The binder covers a patch made of a short helix and the neighboring loop and strand on its target, a putative NADH dehydrogenase [ubiquinone] 1 alpha subcomplex assembly factor 3 from Vitreoscilla. No experiments lie behind this account: every structure and every effect on binding is a computational prediction.

Target sequence: MDFTEHNQGDVFRVDAYDAGSIEVAGQTYTQAILVKNNQVLPLDLATCQEMTEELLSELLQQSHQPELIVVGTGNKQQFLPPKLQVLIAKNRIGLEMMATPAACRTFNILLSEDRKVWAILWPTQAS

Starting binder, a 70-residue minibinder: MSEEESIIRRIVDRNFRLALERGDIELLFLLYGMFLEYFKENPEMEEDFRYAKREFRRYLRELRRLRRQQ

The target's helix presents nonpolar Pro82, Val86 and Ala89 alongside polar Lys83, Gln85 and Lys90. The loop before it carries Gln77 and Phe79, and the strand carries Leu95 and Glu96. The binder meets this surface with its first two helices. Each round mutates the working design, meaning the best binder so far, and is judged against it.

What happens in the first round, with Asn15Tyr and Tyr38Gln? Predicted affinity decreases sharply. In the starting binder, Asn15 on the first helix touches the target's Phe79 and hydrogen-bonds to Gln85, while Tyr38 on the second lies against the target's Pro82, Lys83 and Val86. The variant has no reliable modelled placement. Tyrosine may be too bulky for the first site, and glutamine lacks a ring to cover the second, but the two effects cannot be separated.

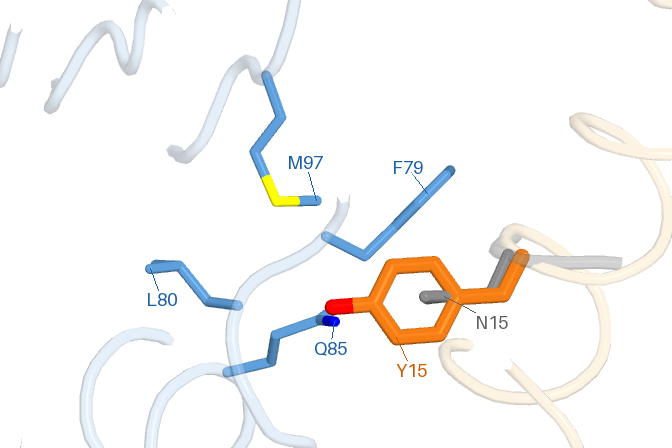
Asn15Tyr, laid onto the earlier design's pose, near the target's Phe79, Gln85 and Met97, with the old side chain gray, the new one orange and target residues blue. Only one of the repeated predictions is pictured each time, with dashes for its possible hydrogen bonds; the description keeps to bonds found in a majority of the models.

How does the binder respond to Ser6Arg with Tyr38Phe? It is predicted to bind worse. Position 6 has no lasting contact with the target as either residue, and Phe38 covers the target's Pro82, Lys83 and Val86 just as tyrosine does. The missing hydroxyl might matter beside a polar lysine, though the contacts show no cause.

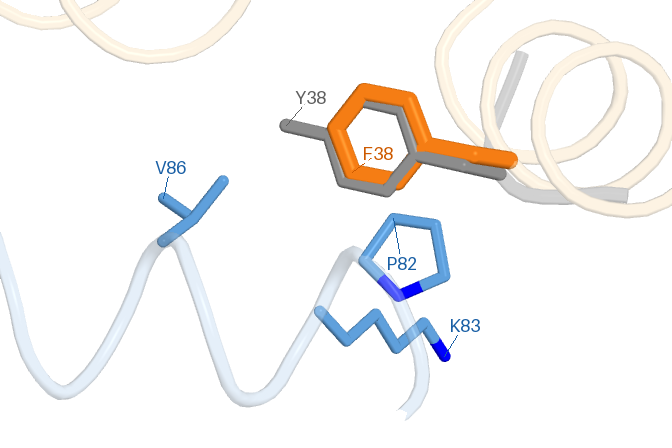
Tyr38Phe beside the target's Pro82, Lys83 and Val86.

What does Leu66Ala do on its own? Predicted affinity is essentially unchanged, and the starting binder remains the working design. Position 66 is on the third helix, where neither leucine nor alanine engages the target.

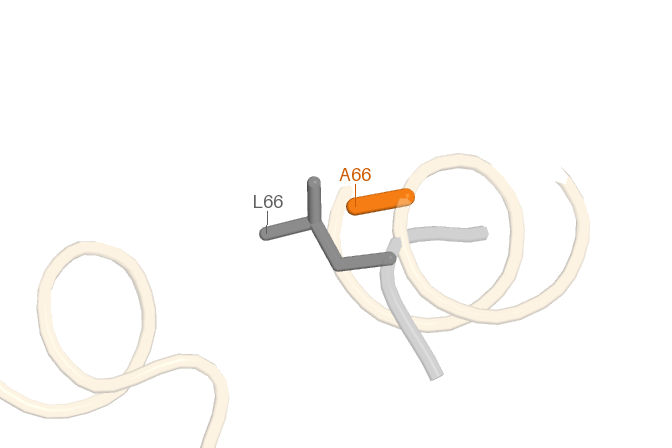
Leu66Ala, with no target residue near enough to draw.

And Leu31Ile? This mutation is expected to enhance affinity greatly, and it enters the working design. Both residues reach from the second helix to the target's Phe79, so the contact partner does not explain the gain. Isoleucine is the same size as leucine but branches closer to the backbone, which may fit the aromatic ring more snugly.

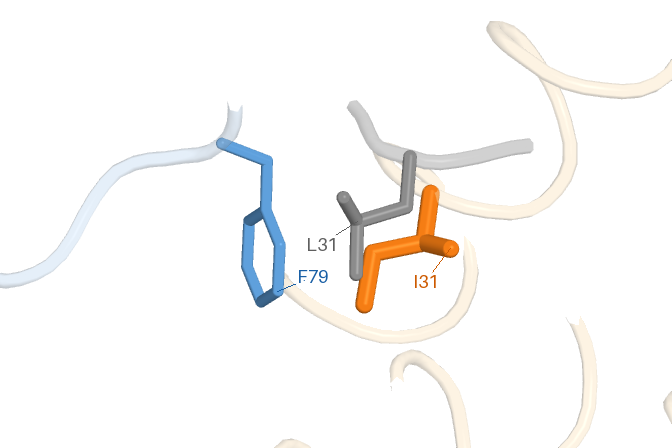
Leu31Ile next to the target's Phe79.

What comes of pairing Phe35Met with Tyr38Val? By the model, this variant is far less likely to bind. The binder's Phe35 and Tyr38 both rest on the target's Pro82, with Tyr38 extending to Lys83 and Val86, and after the change no pose can be trusted. Aromatic rings stack well on proline, so removing both plausibly strips this patch of its cover.

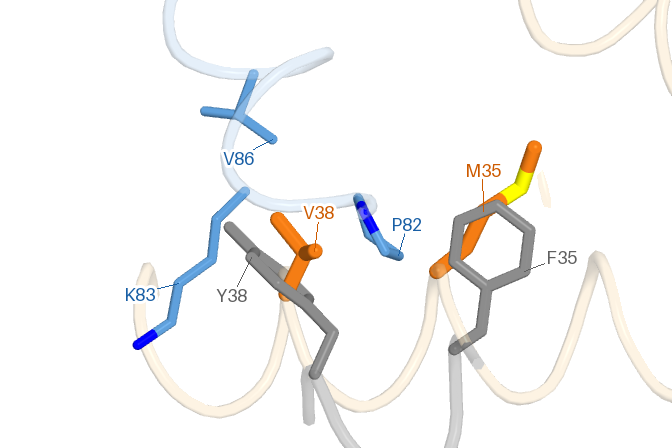
Tyr38Val and Phe35Met by the target's Pro82, Lys83 and Val86.

Where do Ile11Met and Ile31Glu lead? Together they are predicted to weaken binding severely. Ile11, on the first helix, lies on the target's Gln85 and Val86, whereas methionine shifts to Pro82 and Gln85, and the binder's Ile8 picks up Val86. Glu31 still touches the target's Phe79, but a negative charge is a poor partner for that ring's face.

The binder also loses the hydrogen bond from Asn15 to the target's Gln85, the contact of Ile7 with Lys90 and that of Leu27 with Phe79. The whole interface seems to shift, and either mutation could be responsible.

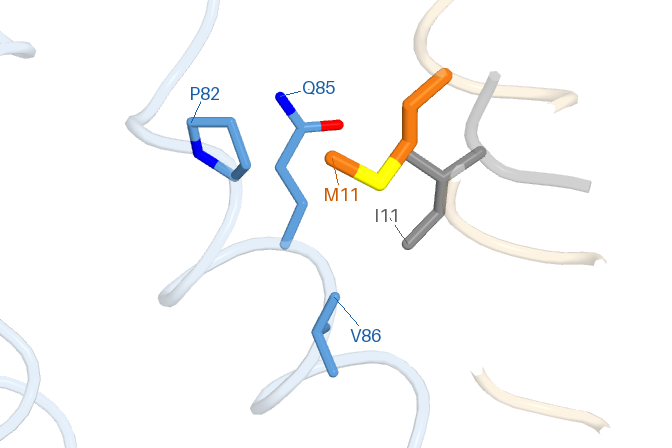
Ile11Met among the target's Pro82, Gln85 and Val86.

How do Glu4Leu and Arg14Lys fare? The variant is predicted to bind about as well as the working design and is not kept. The binder's Glu4 forms a salt bridge with the target's Lys90, while leucine only grazes Val86 and Lys90. Lys14 keeps arginine's hydrogen bond to the backbone of the target's Leu95 and adds a salt bridge to Glu96, which Arg14 makes in the starting binder but not in the working design. The binder's Glu3 also pairs with the target's Arg92, so the new charge pairs may offset the lost one.

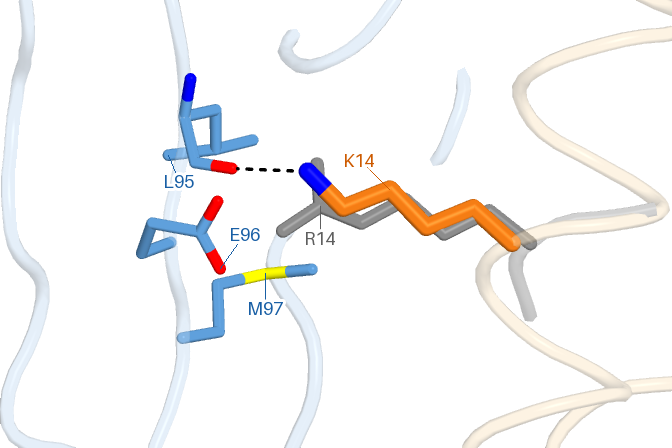
Arg14Lys with the target's Leu95, Glu96 and Met97.

What about Met34Phe together with Tyr38Phe? Predicted affinity drops steeply. In the working design, Met34 on the second helix spans the target's Phe79, Pro81 and Pro82, next to Tyr38 on Pro82, Lys83 and Val86. The variant cannot be placed with confidence. Tyr38Phe leaves the contacts intact in the second round, so a rigid ring crowding position 34 is a reasonable suspect, though an unproven one.

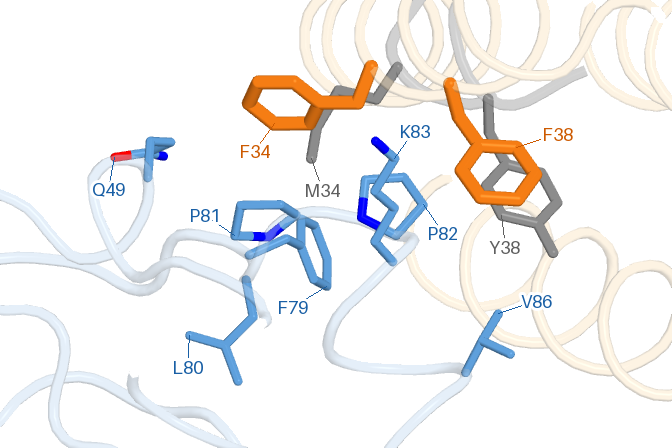
Met34Phe and Tyr38Phe against the target's Phe79, Pro81, Pro82, Lys83 and Val86.

What follows from two tyrosines, Ile11Tyr and Phe35Tyr? They are expected to reduce affinity drastically. The model finds no convincing pose to replace the one in which Ile11 meets the target's Gln85 and Val86 and Phe35 meets Pro82. Tyrosine is much larger than isoleucine, and at position 35 it adds a hydroxyl to a nonpolar contact, so either site could be strained.

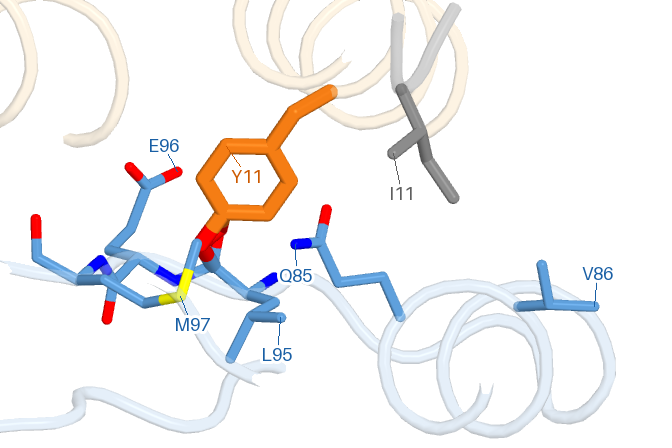
Ile11Tyr near the target's Gln85, Val86, Leu95 and Met97.

And when Phe35Tyr is combined with Glu4Asn? This variant too is predicted to bind much worse, and its position on the target is uncertain. Asparagine lacks the charge that Glu4 offers the target's Lys90, but that salt bridge is also lost in the neutral round with Glu4Leu. Suspicion therefore leans toward Tyr35, whose hydroxyl may find no room or partner near the target's Pro82.

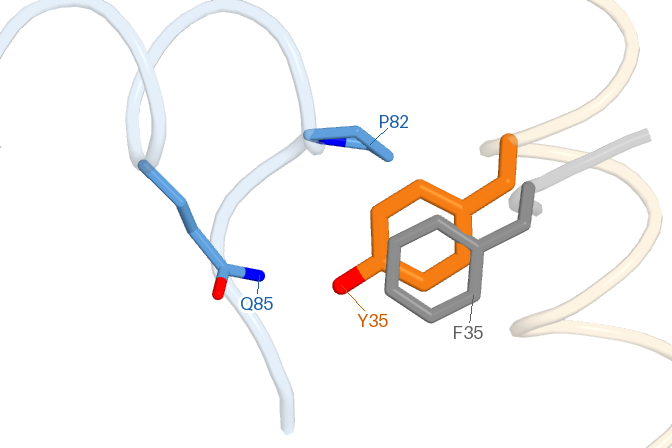
Phe35Tyr beside the target's Pro82 and Gln85.

What is the effect of Ile7Arg and Leu27Ile? Predicted affinity decreases. Ile7, on the first helix, touches the target's Val86 and Lys90, while arginine touches Ala89 and Lys90, and the binder's Glu4 no longer packs against that lysine. Position 27, on the second helix, contacts the target's Phe79 either way. Giving up Val86 and putting a positive charge beside Lys90 is the likelier cost, although the leucine swap may contribute.

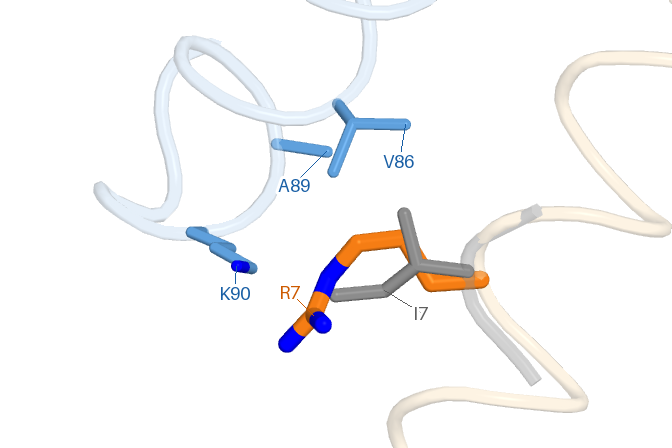
Ile7Arg by the target's Val86, Ala89 and Lys90.

How does the model treat Leu27Val with Tyr38Lys? It finds the variant much less likely to bind and gives it no dependable pose. Valine has less reach toward the target's Phe79 than leucine. Lysine removes the ring lying over the target's Pro82 and Val86 and brings a like charge near Lys83. Both changes could hurt.

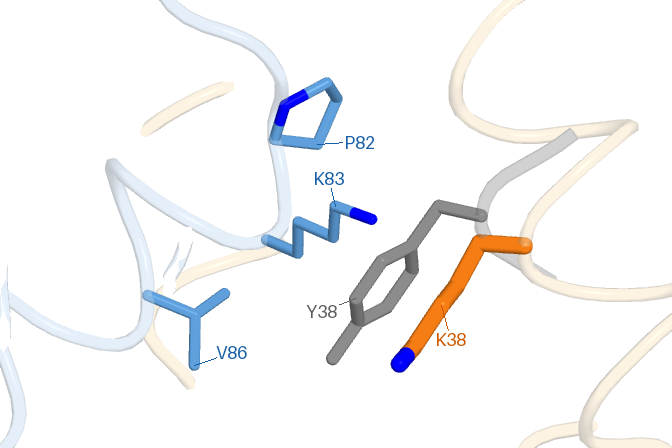
Tyr38Lys, laid onto the earlier design's pose, by the target's Pro82, Lys83 and Val86.

What do Glu5Ser and Met34Leu bring? The pair is predicted to strengthen binding substantially, and both join Ile31 in the working design. Position 5 makes no steady contact before or after. Leu34 touches only the target's Pro82, where methionine also reaches Phe79 and Pro81, so added contact is not the explanation. Leucine is less flexible and may settle on the proline at lower cost, but a contribution from Ser5 cannot be excluded.

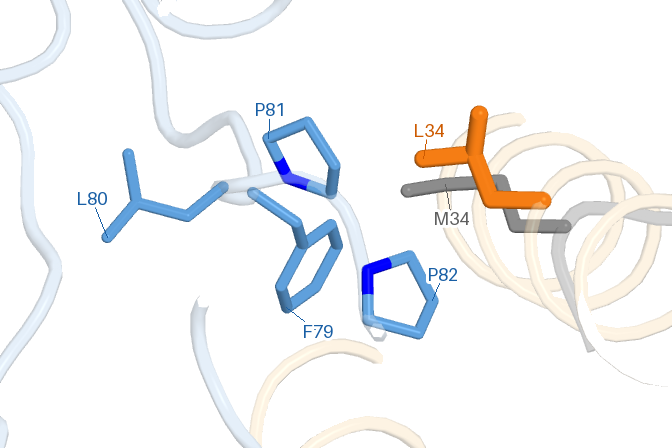
Met34Leu near the target's Phe79, Pro81 and Pro82.

What changes with Ser6Arg and Arg10Gly? Predicted affinity holds about level, so the working design stays. Neither first-helix position engages the target, before or after. The tolerance of Arg6 here hints that Tyr38Phe is the costly mutation in the second round, although the surrounding sequence differs.

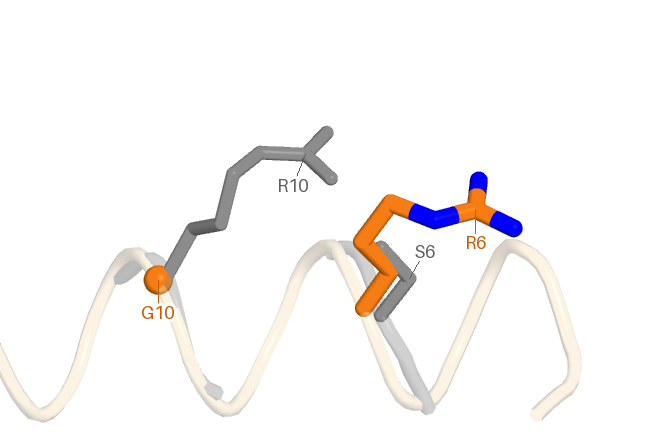
Ser6Arg and Arg10Gly, with no target residue close enough to show.

How do Leu27Lys and Ile31Val compare? They are expected to leave affinity much the same and are not carried forward. In this working design, Leu27 lies against the target's Gln77 and Phe79. Lysine keeps the Phe79 contact and hydrogen-bonds to both the side chain and backbone of Gln77, while the binder's Arg22 loses its own hydrogen bond to that glutamine. Val31 still meets the target's Phe79. One donor apparently replaces another, and the smaller branched residue is tolerated in this pairing.

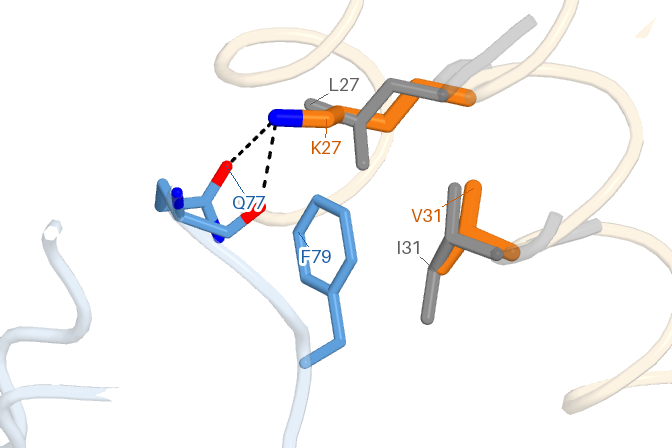
Leu27Lys and Ile31Val with the target's Gln77 and Phe79.

What results from Ile11Val and Ile31Met? The variant is predicted to bind far worse. Val11 retains the target's Gln85 and Val86, and Met31 retains Phe79, yet the target's Gln77 loses its hydrogen bond from Arg22 and its contact with Leu27. A shorter residue at 11 and a longer, unbranched one at 31 may disturb how the binder sits, even though their own partners are unchanged.

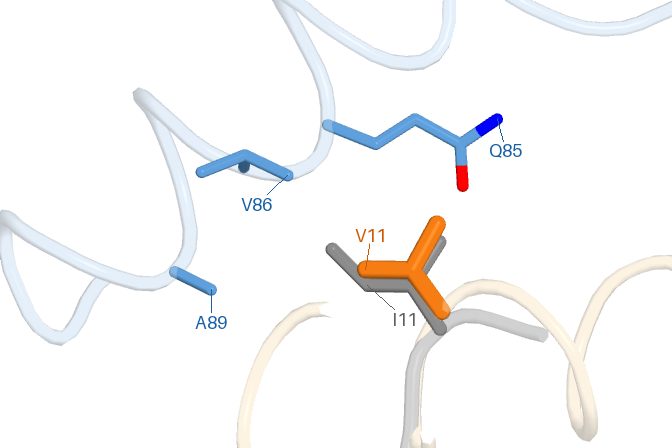
Ile11Val beside the target's Gln85, Val86 and Ala89.

What does Arg68Ala do? It has no appreciable effect on predicted affinity and is not retained. Like position 66, this third-helix site makes no steady contact with the target as either residue.

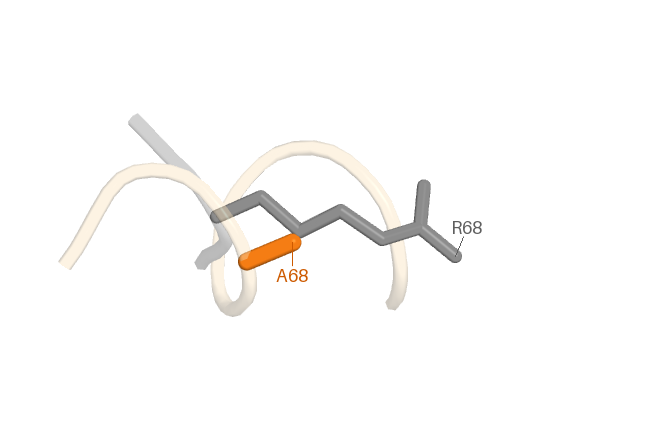
Arg68Ala, with no target residue within drawing range.

And the combination of Ile11Ser and Arg22Phe? It is expected to reduce affinity heavily. The model no longer settles on a pose. Serine is too small and polar to cover the target's Val86 as Ile11 does, and phenylalanine cannot make the hydrogen bond that Arg22, on the first helix, gives to the target's Gln77. Every substitution at position 11 accompanies a large predicted loss, though always with a second mutation.

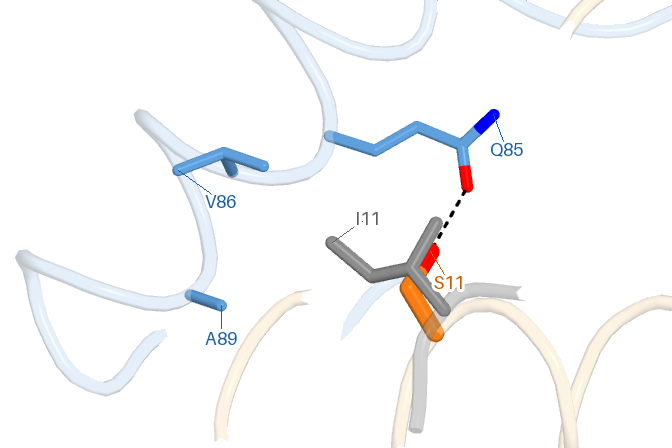
Ile11Ser near the target's Gln85, Val86 and Ala89.

What happens when Arg14Lys is paired with Arg22Gln? Predicted affinity increases, and both mutations enter the working design. Lys14 again keeps the hydrogen bond to the backbone of the target's Leu95 and adds the salt bridge to Glu96. Gln22 rests against the target's Gln77 without arginine's hydrogen bond, so that bond appears dispensable, and the binder's Leu18 now touches Gln77 too. Arg14Lys also appears in a neutral pair, so the gain cannot be assigned to it alone.

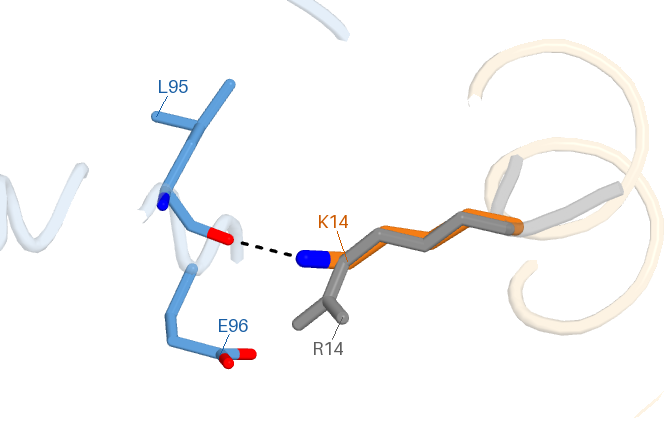
Arg14Lys next to the target's Leu95 and Glu96.

The best design overall carries Glu5Ser, Arg14Lys, Arg22Gln, Leu31Ile and Met34Leu. It has a confidently modelled interface and is predicted to bind far better than the starting binder.

Final sequence: MSEESSIIRRIVDKNFRLALEQGDIELLFLIYGLFLEYFKENPEMEEDFRYAKREFRRYLRELRRLRRQQ

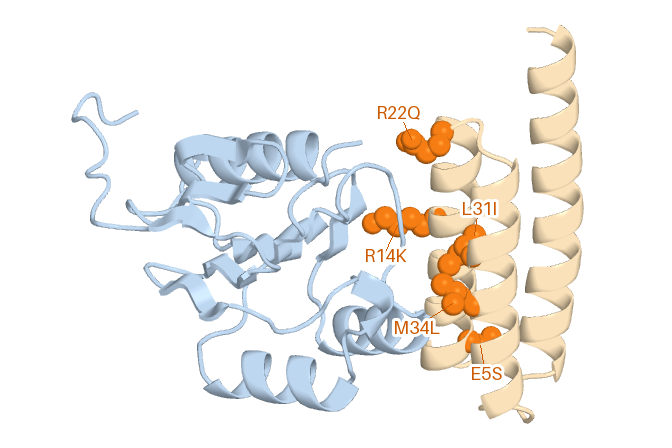
The whole final complex, with the target pale blue, the binder pale orange and the side chains that differ from the start as orange spheres.

For this target, the predictions favor closely fitted nonpolar side chains over Phe79, Pro82 and Val86. The target's Phe79 takes the binder's Leu18, Leu27 and Ile31, and isoleucine at 31 is the only gain traced to a single mutation. The target's Pro82 takes Leu34 and the rings of Phe35 and Tyr38, while its Val86 takes Ile7, Ile11 and Tyr38.

Around this core, the favored design pairs the binder's Asn15 with the target's Gln85, Lys14 with Glu96 and the Leu95 backbone, and Gln22 with Gln77. Its acidic Glu3, Glu4 and Glu41 meet the target's Arg92, Lys90 and Lys83, respectively. Binder positions 6, 10, 66 and 68 appear tolerant of change.

The warnings all come from paired mutations and are therefore less certain. The predictions argue against replacing the binder's Ile11, Phe35 or Tyr38, even with close relatives, and against a bulky ring at 15 or 34, glutamate or methionine at 31, and a positive charge at 7 or 38 beside the target's lysines.